A surface made largely of β-strands poses an awkward chemical problem. Where glycines interrupt the strands there is little side chain to grip, while neighbouring charged residues must keep their water or find a partner. The site studied here, on a DUF2218 domain-containing protein from Roseicella, has both features.

Target sequence: MPAPQSQGAQDQGAPNQEASAEARVPTAMAGRYLTQLCKHFGHRVPTGIEDGRGWIAFQGGGCTLETDGDSLVMRIAAEDAASLARLEEVAASHLQRFAFRETLQIAWQPVG

The binder is a nanobody, starting from this sequence: QVQLVESGGGSAQPGGSLRLSCAVSGSSFKILRAGWFRQAPGKQRELVARIEGDDGETNYADSVKGRFTISRDNGWNTVYLQSNSLKPEDSAVYYCNVFAFNRPIFRIALYWGQGTQVTVSS

A model of the two together, with the target as the first chain:
Amino acid sequence: MPAPQSQGAQDQGAPNQEASAEARVPTAMAGRYLTQLCKHFGHRVPTGIEDGRGWIAFQGGGCTLETDGDSLVMRIAAEDAASLARLEEVAASHLQRFAFRETLQIAWQPVG
Amino acid sequence: QVQLVESGGGSAQPGGSLRLSCAVSGSSFKILRAGWFRQAPGKQRELVARIEGDDGETNYADSVKGRFTISRDNGWNTVYLQSNSLKPEDSAVYYCNVFAFNRPIFRIALYWGQGTQVTVSS
């Protein structure tokens, strides 16, 4: 499914924010995990790191990664709700695997 | 900011062809992928075709395979849908979309056009 379908209320020209989510993950290792995620997925999909900020062009969507103090901020935009949920799980499961020395709290919140 | 404007819709006879265009405007962005979707009255919007920004890989809905071709120019200024062998069931509003990486704000977002009507006579 592409962008969320509301029979009576179409999004009026703004990006479709119903298929977007953000996770702010407290961790002192935010920068390390950002780099690990981008390098890992860079073997399969386009990625980049620019001035300590990362992006990943996933199938069905994309993810940006930034550090904000002692937090890793991941933002996903996807084609539809199903793709968003899948990409949330892909990002979270890989981050959790890289964070083998700590237990991370990864909670996705819809953006807009 | 990315803005999308579709054109090239209109009326066709069964078996005819239409070439849809999606003009992509804006600056400081990288197109990660583009797609064409359609929505007929009373139906859900459905994927028609998708093209990846990195390698140009395409994907098509089963209902249009072999009849429709998605493409783009080298600069991603225009995304096309060549729609051949049209059928009455292809009648719908056709929308283009793009995933774009906006470098100044460091965000990836999905942008949609306003749509163009395709009507194929029964």
């Amino acid at each position: 499914m592409p962008a969320p379908q509301s029979q009576g209320a179409q999004d009026q020209g703004a990006p479709n924010q119903e298929a977007s989510a953000e996770a702010r993950v407290p961790t002192a290792m935010a920068g390390r995990y950002l780099t690990q995620l981008c390098k890992h997925f860079g073997h399969r999909v386009p990625t980049g790191i620019e001035d300590g900020r990362g992006w990943i062009a996933f199938q069905g969507g994309g993810c940006t990664l930034e550090t904000d103090g002692d937090s890793l901020v991941m933002r996903i935009a996807a084609e539809d709700a199903a793709s968003l949920a899948r990409l949330e799980e892909v990002a979270a499961s890989h981050l959790q695997r890289f964070a083998f020395r700590e237990t991370l709290q990864i909670a996705w919140q819809p953006v807009g | 900011q990315v803005q999308l404007v579709e054109s090239g819709g209109g009326s066709a006879q069964p078996g005819g062809s239409l070439r849809l265009s999606c003009a992509v405007s804006g600056s400081s962005f990288k197109i990660l992928r583009a797609g064409w979707f359609r929505q007929a009255p009373g139906k859900q919007r459905e994927l028609v075709a998708r093209i990846e920004g990195d390698d140009g890989e395409t994907n098509y809905a089963d209902s249009v395979k072999g009849r429709f071709t998605i493409s783009r120019d080298n600069g991603w200024n225009t995304v096309y849908l060549q729609s051949n062998s049209l059928k009455p069931e292809d009648s719908a509003v056709y929308y283009c979309n793009v995933f774009a990486f906006n470098r100044p704000i460091f965000r990836i977002a999905l942008y949609w056009g306003q749509g163009t009507q395709v009507t194929v006579s029964s």

All structures and binding effects below are inferred by computation, not observed. Numbering is sequential along each chain and follows no antibody scheme. Every substitution is in the binder, and each mutant is compared with the parent sequence, the best design up to that point.

## Mutant 1: D54Q+F99P+R107K

Binder D54, in CDR2, rests against target P46. In CDR3, F99 covers target G60, G61 and A77 to E79, while R107 forms a salt bridge with E66 beside the like-charged R75. Predicted binding is greatly weakened relative to the parent sequence. No reliable pose emerges. Proline removes a broad ring and constrains the backbone, a plausible cause, though the substitutions cannot be separated.

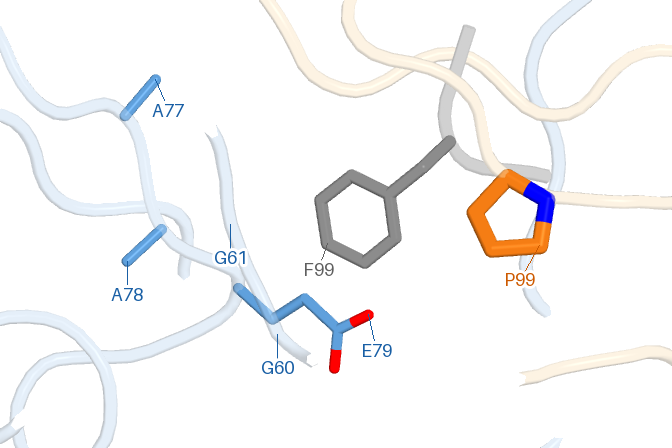
F99P near target G60, G61 and A77 to E79, with the old side chain gray, the new one orange and target residues blue. The close-ups each come from a single predicted structure, whose polar contacts are dashed; the description keeps to bonds found in a majority of the models.

## Mutant 2: R33T+F99G+F106Y

Binder R33, in CDR1, hydrogen-bonds to the backbone of target F58. F99 covers the G60 and G61 patch, and F106, in CDR3, lies across target E50, R53, G54, T64 and E66. The computed consequence for complex formation is a large loss. The mutant has no dependable pose, perhaps because threonine lacks arginine's reach and glycine offers no side chain for packing.

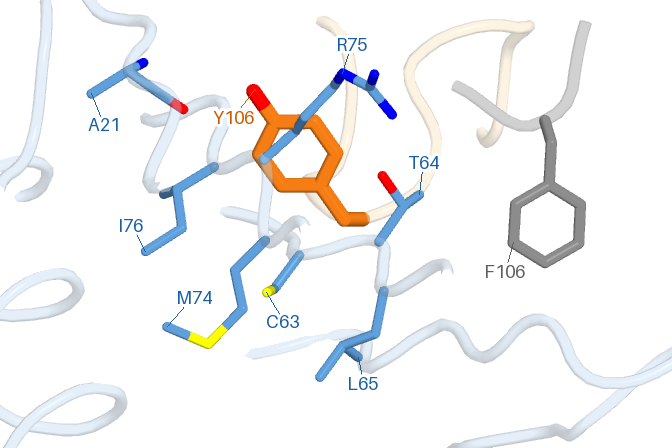
F106Y overlaid on the parent's pose, near target C63, T64, L65 and R75.

## Mutant 3: R33K+L110H

Binder R33 holds the target F58 backbone, while L110, in CDR3, only grazes target P15, N16, A78 and E79. Against the parent sequence, this binder shows a predicted loss of affinity. K33 gives up the hydrogen bond, H110 meets target E18, and the binder shifts, drawing F99 off A78 and E79. Lysine may be a poor stand-in for arginine's flat donor group, but histidine could also contribute.

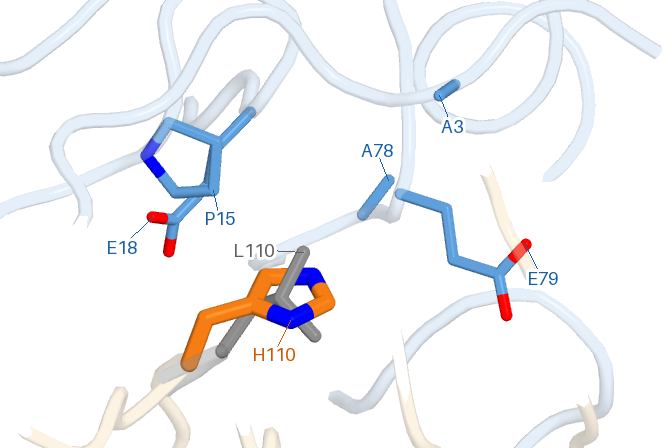
L110H beside target P15, E18, A78 and E79.

## Mutant 4: F101Y+R103L

In CDR3, F101 packs against target W55, and R103 pairs with target E50. The mutant is predicted to reduce affinity sharply. Y101 keeps W55 and adds T64, but L103 only brushes E50, and in the altered pose binder F106 leaves target G54 and T64. Losing the salt bridge is a likely cost, since leucine cannot complement a carboxylate.

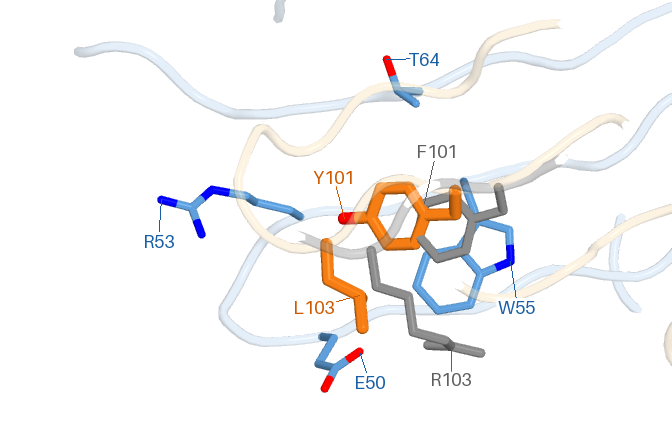
F101Y+R103L with target E50, R53, W55 and T64.

## Mutant 5: R50N+I108R

Binder R50, in CDR2, forms a salt bridge with target E79, and I108, in CDR3, sits on target G62 and T64. Modelled binding is much weaker than the parent's. No convincing pose is found. Removing an ion pair and pressing a charge onto an uncharged patch could each be responsible.

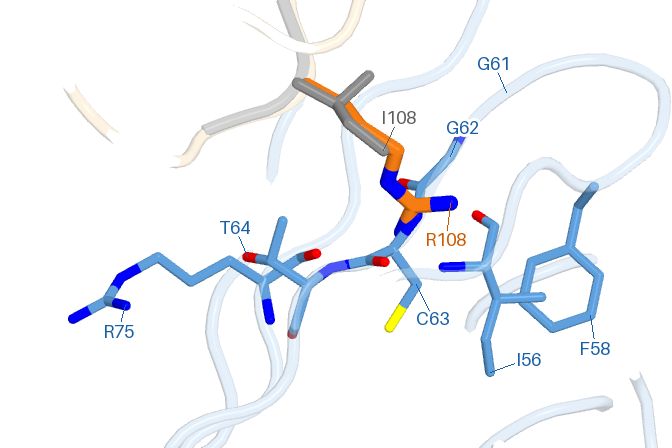
I108R overlaid on the parent's pose, near target G62, C63, T64 and R75.

## Mutant 6: F101L+F106Y

Binder F101 touches target W55, and F106 spans the strands from target E50 to E66. For complex formation, the predicted result is a gain, making this the new parent sequence. L101 retains W55, and Y106 hydrogen-bonds to the target R53 backbone. As the binder resettles, its L32 reaches W55, while its Q39 and the L110 backbone hydrogen-bond to target G13 and E18, respectively. Either substitution may drive the better fit.

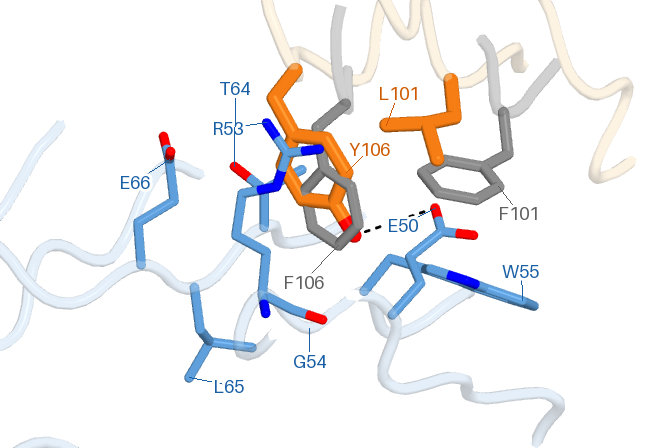
F101L+F106Y with target R53, G54, W55, T64 and E66.

## Mutant 7: I108V

Binder I108 now contacts target G62, C63 and T64. Compared with the parent sequence, the valine mutant loses predicted affinity. V108 no longer reaches C63, the pose moves, and binder Q39 loses its bond to target G13. Glycine leaves room on this strand, and the shorter side chain probably fills it less well.

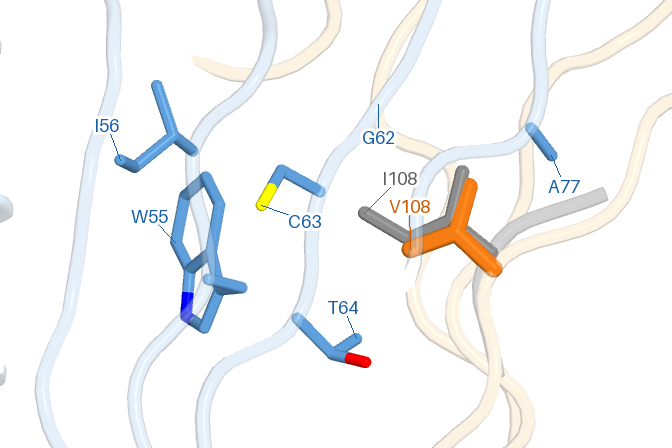
I108V over target G62, C63 and T64.

## Mutant 8: R50H+D54E+I108E

Binder R50 pairs with target E79, D54 touches P46, and I108 covers G62 to T64. Together these substitutions are predicted to cut affinity severely. The pose becomes uncertain. Histidine is shorter than arginine and mostly neutral, and burying glutamate at 108 would be costly, so several explanations are possible.

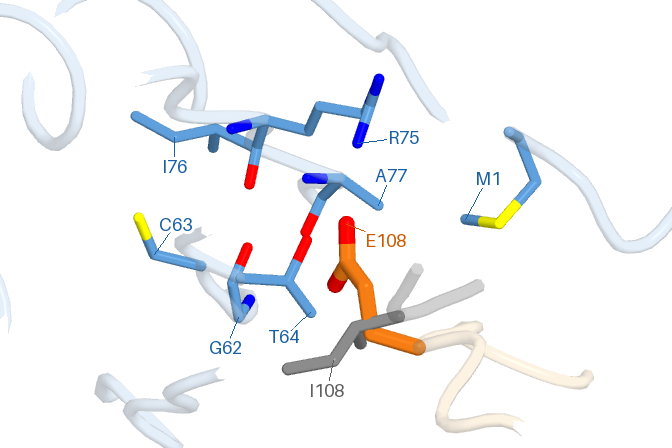
I108E near target G62, C63, T64 and R75.

## Mutant 9: A109M

Binder A109, in CDR3, makes only glancing contact with target E18 and A77. Predicted binding is essentially unchanged, and the parent sequence stays. M109 still just skims E18, so its extra bulk apparently finds little to pack against. The bond from binder Q39 to target G13 disappears, suggesting that it matters little.

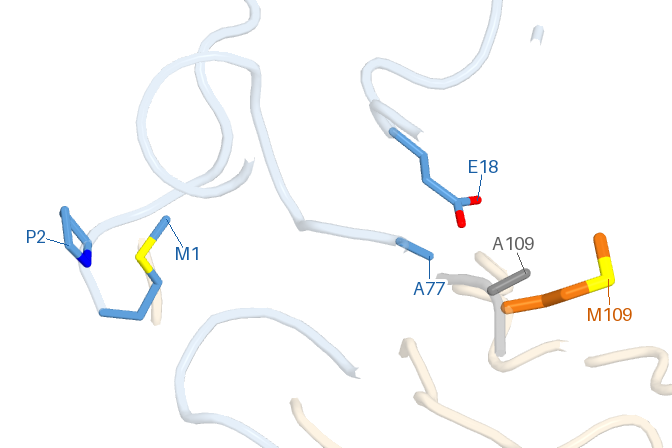
A109M near target E18 and A77.

## Mutant 10: F99P+R107G

Binder F99 lies on target G60, G61, A78 and E79, and R107 pairs with E66. The modelled effect on complex formation is a large loss. Again no trustworthy pose appears. A ring and a salt bridge vanish together, and both proline and glycine may change the shape of CDR3.

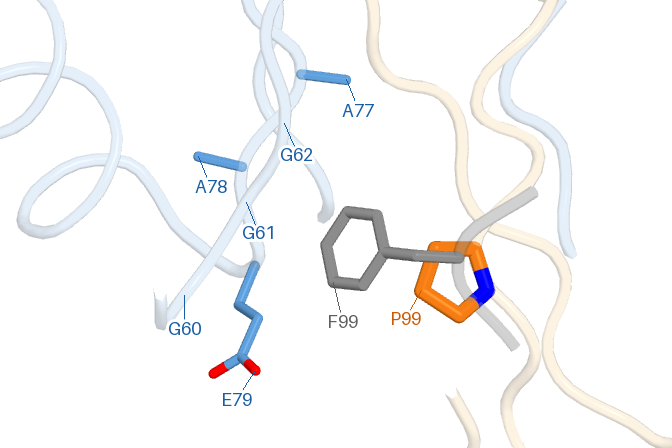
F99P overlaid on the parent's pose, near target G60 to G62 and A77 to E79.

## Mutant 11: L101M+Y106F

Binder L101 contacts target W55, and Y106 hydrogen-bonds to the target R53 backbone. Relative to the parent sequence, this binder has lower predicted affinity. M101 and F106 keep the local packing, but the R53 bond goes, and the pose shifts, breaking the bonds to target G13 and E18. The missing hydroxyl or methionine's flexibility could be responsible.

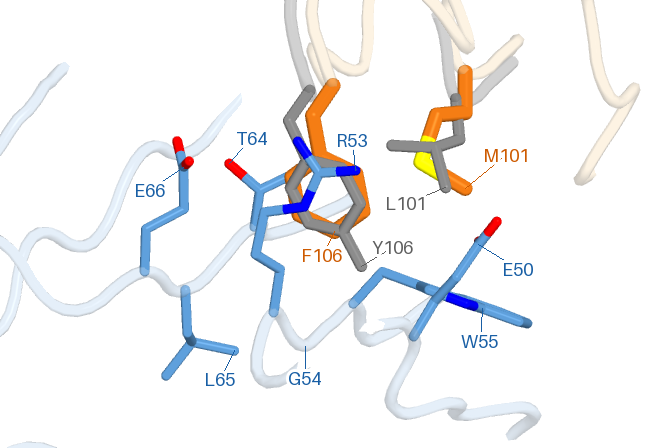
L101M+Y106F with target R53, G54, W55, T64 and E66.

## Mutant 12: L110F

Binder L110 packs against target E18 and E79, with a backbone hydrogen bond to E18. The substitution is predicted to enhance affinity and is carried forward. F110 spreads over E18, A77, A78 and E79. In the adjusted pose, binder framework residue W112 hydrogen-bonds to E18, and F99 trades target G60 and E79 for G62. The broad ring probably covers the small alanines better than leucine does.

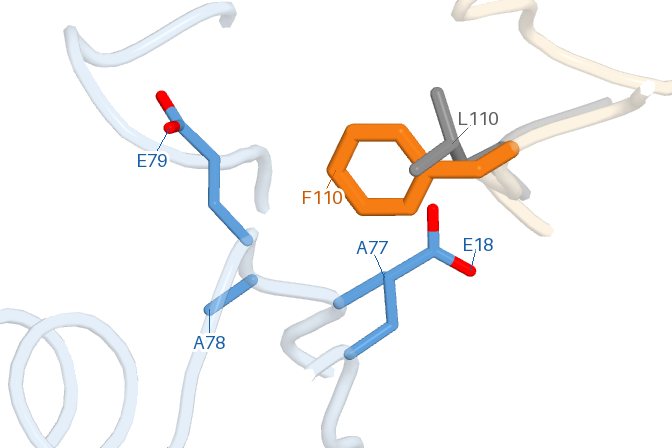
L110F against target E18, A77, A78 and E79.

## Mutant 13: L32I

Binder L32, in CDR1, touches target W55 and A57. Computed binding is about level with the parent sequence, which is retained. I32 keeps only A57, so reaching W55 from this position seems dispensable.

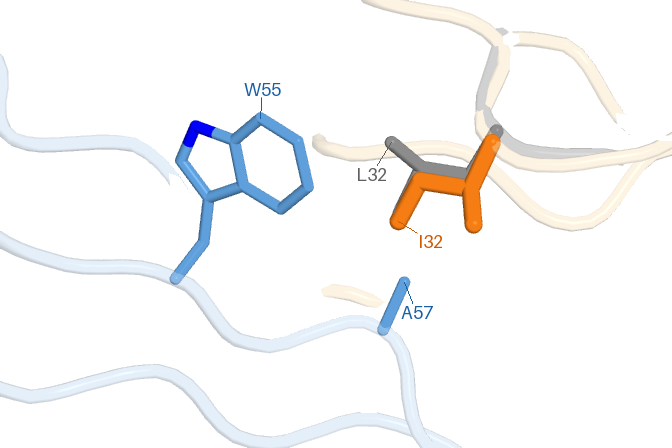
L32I beside target W55 and A57.

## Mutant 14: F99R+Y106H+F110L

Binder F99 covers target G61 and G62, Y106 bonds to the R53 backbone, and F110 spans E18 and A77 to E79. The predicted outcome for the complex is a loss. In a shifted pose, R99 forms a salt bridge with target E18, and H106 hydrogen-bonds to target G54, T64 and L65. However, L110 keeps only E18, and binder W112 loses its bond there. The new polar contacts apparently fail to repay the lost packing.

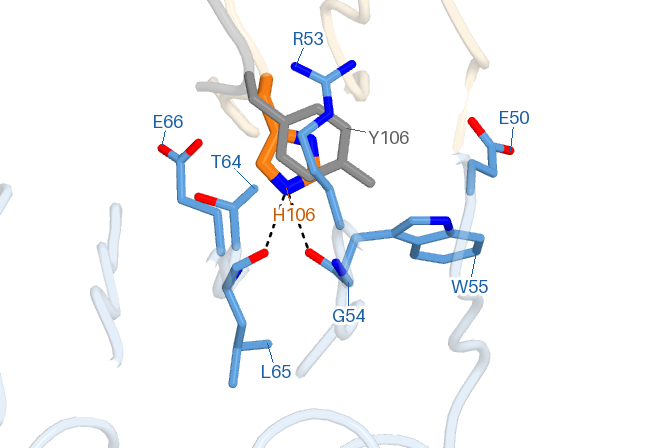
Y106H with target R53, G54, T64, L65 and E66.

## Mutant 15: G53V+Y106F+I108F

Binder G53, in CDR2, has no lasting target contact. Y106 bonds to the target R53 backbone, and I108 covers G62 to T64. The binder carrying these substitutions gains predicted affinity and becomes the parent sequence. V53 stays clear of the target, while F106 gives up the hydrogen bond and adds W55. F108 extends to target W55, I56 and A57, likely helping by bridging neighbouring strands.

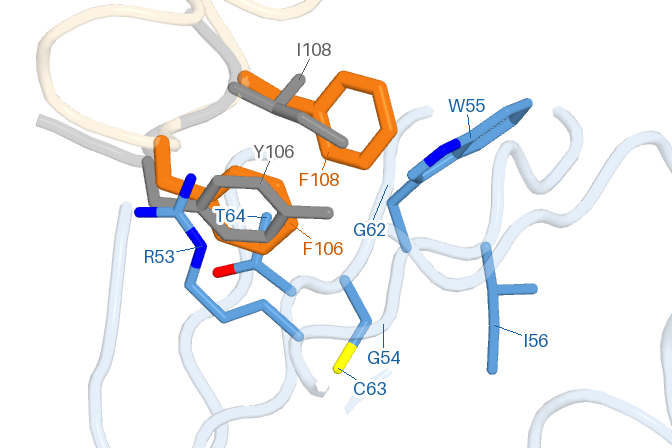
Y106F+I108F over target R53 to I56 and G62 to T64.

## Mutant 16: F108I

Binder F108 spans target W55 to A57 and G62 to T64. Restoring isoleucine is predicted to reduce affinity. I108 reaches only G62 and T64, and new contacts from binder F99 to target A57 and G62 do not compensate. This single reversal isolates a contribution from F108, probably through wider coverage.

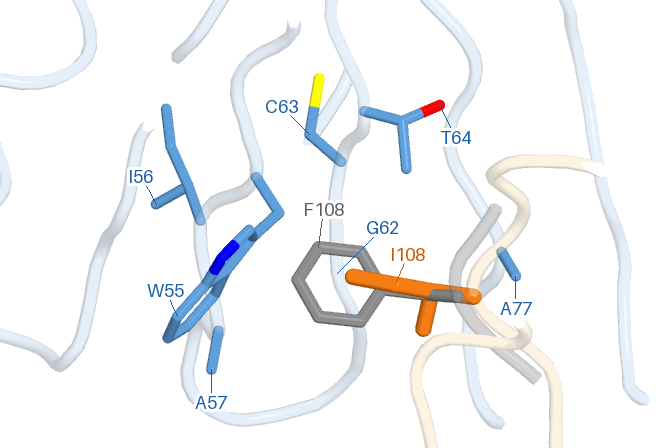
F108I over target W55 to A57 and G62 to T64.

## What the target asks of a binder

The best design is mutant 15, which carries G53V+F101L+I108F+L110F relative to the start. It is predicted to bind far better, with a confidently modelled interface.

Final sequence: QVQLVESGGGSAQPGGSLRLSCAVSGSSFKILRAGWFRQAPGKQRELVARIEVDDGETNYADSVKGRFTISRDNGWNTVYLQSNSLKPEDSAVYYCNVFALNRPIFRFAFYWGQGTQVTVSS

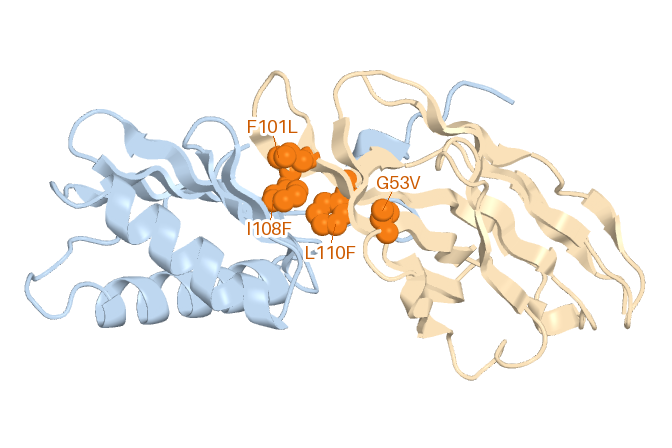
The final complex, with the target pale blue, the binder pale orange and side chains that differ from the start as orange spheres.

The predictions favor broad aromatic side chains in CDR3, laid over the target's small residues. The clearest cases are binder F108, across the W55 and G62 strands, and F110, over A77 and A78. Phenylalanine or tyrosine can serve at 106, and leucine at 101 accompanies a gain. Positions 32 and 109 tolerate the changes tried, and the contribution of V53 is unresolved.

The predictions also favor keeping binder F99 and the surrounding arginines: R33 to the target F58 backbone, R50 to E79, R103 to E50 and R107 to E66. Every mutant replacing one of these fares worse, although always alongside other substitutions. On the same qualified evidence, avoid proline or glycine at 99 and charge at 108. Smaller aliphatic side chains at 108 and 110 also lower predicted affinity.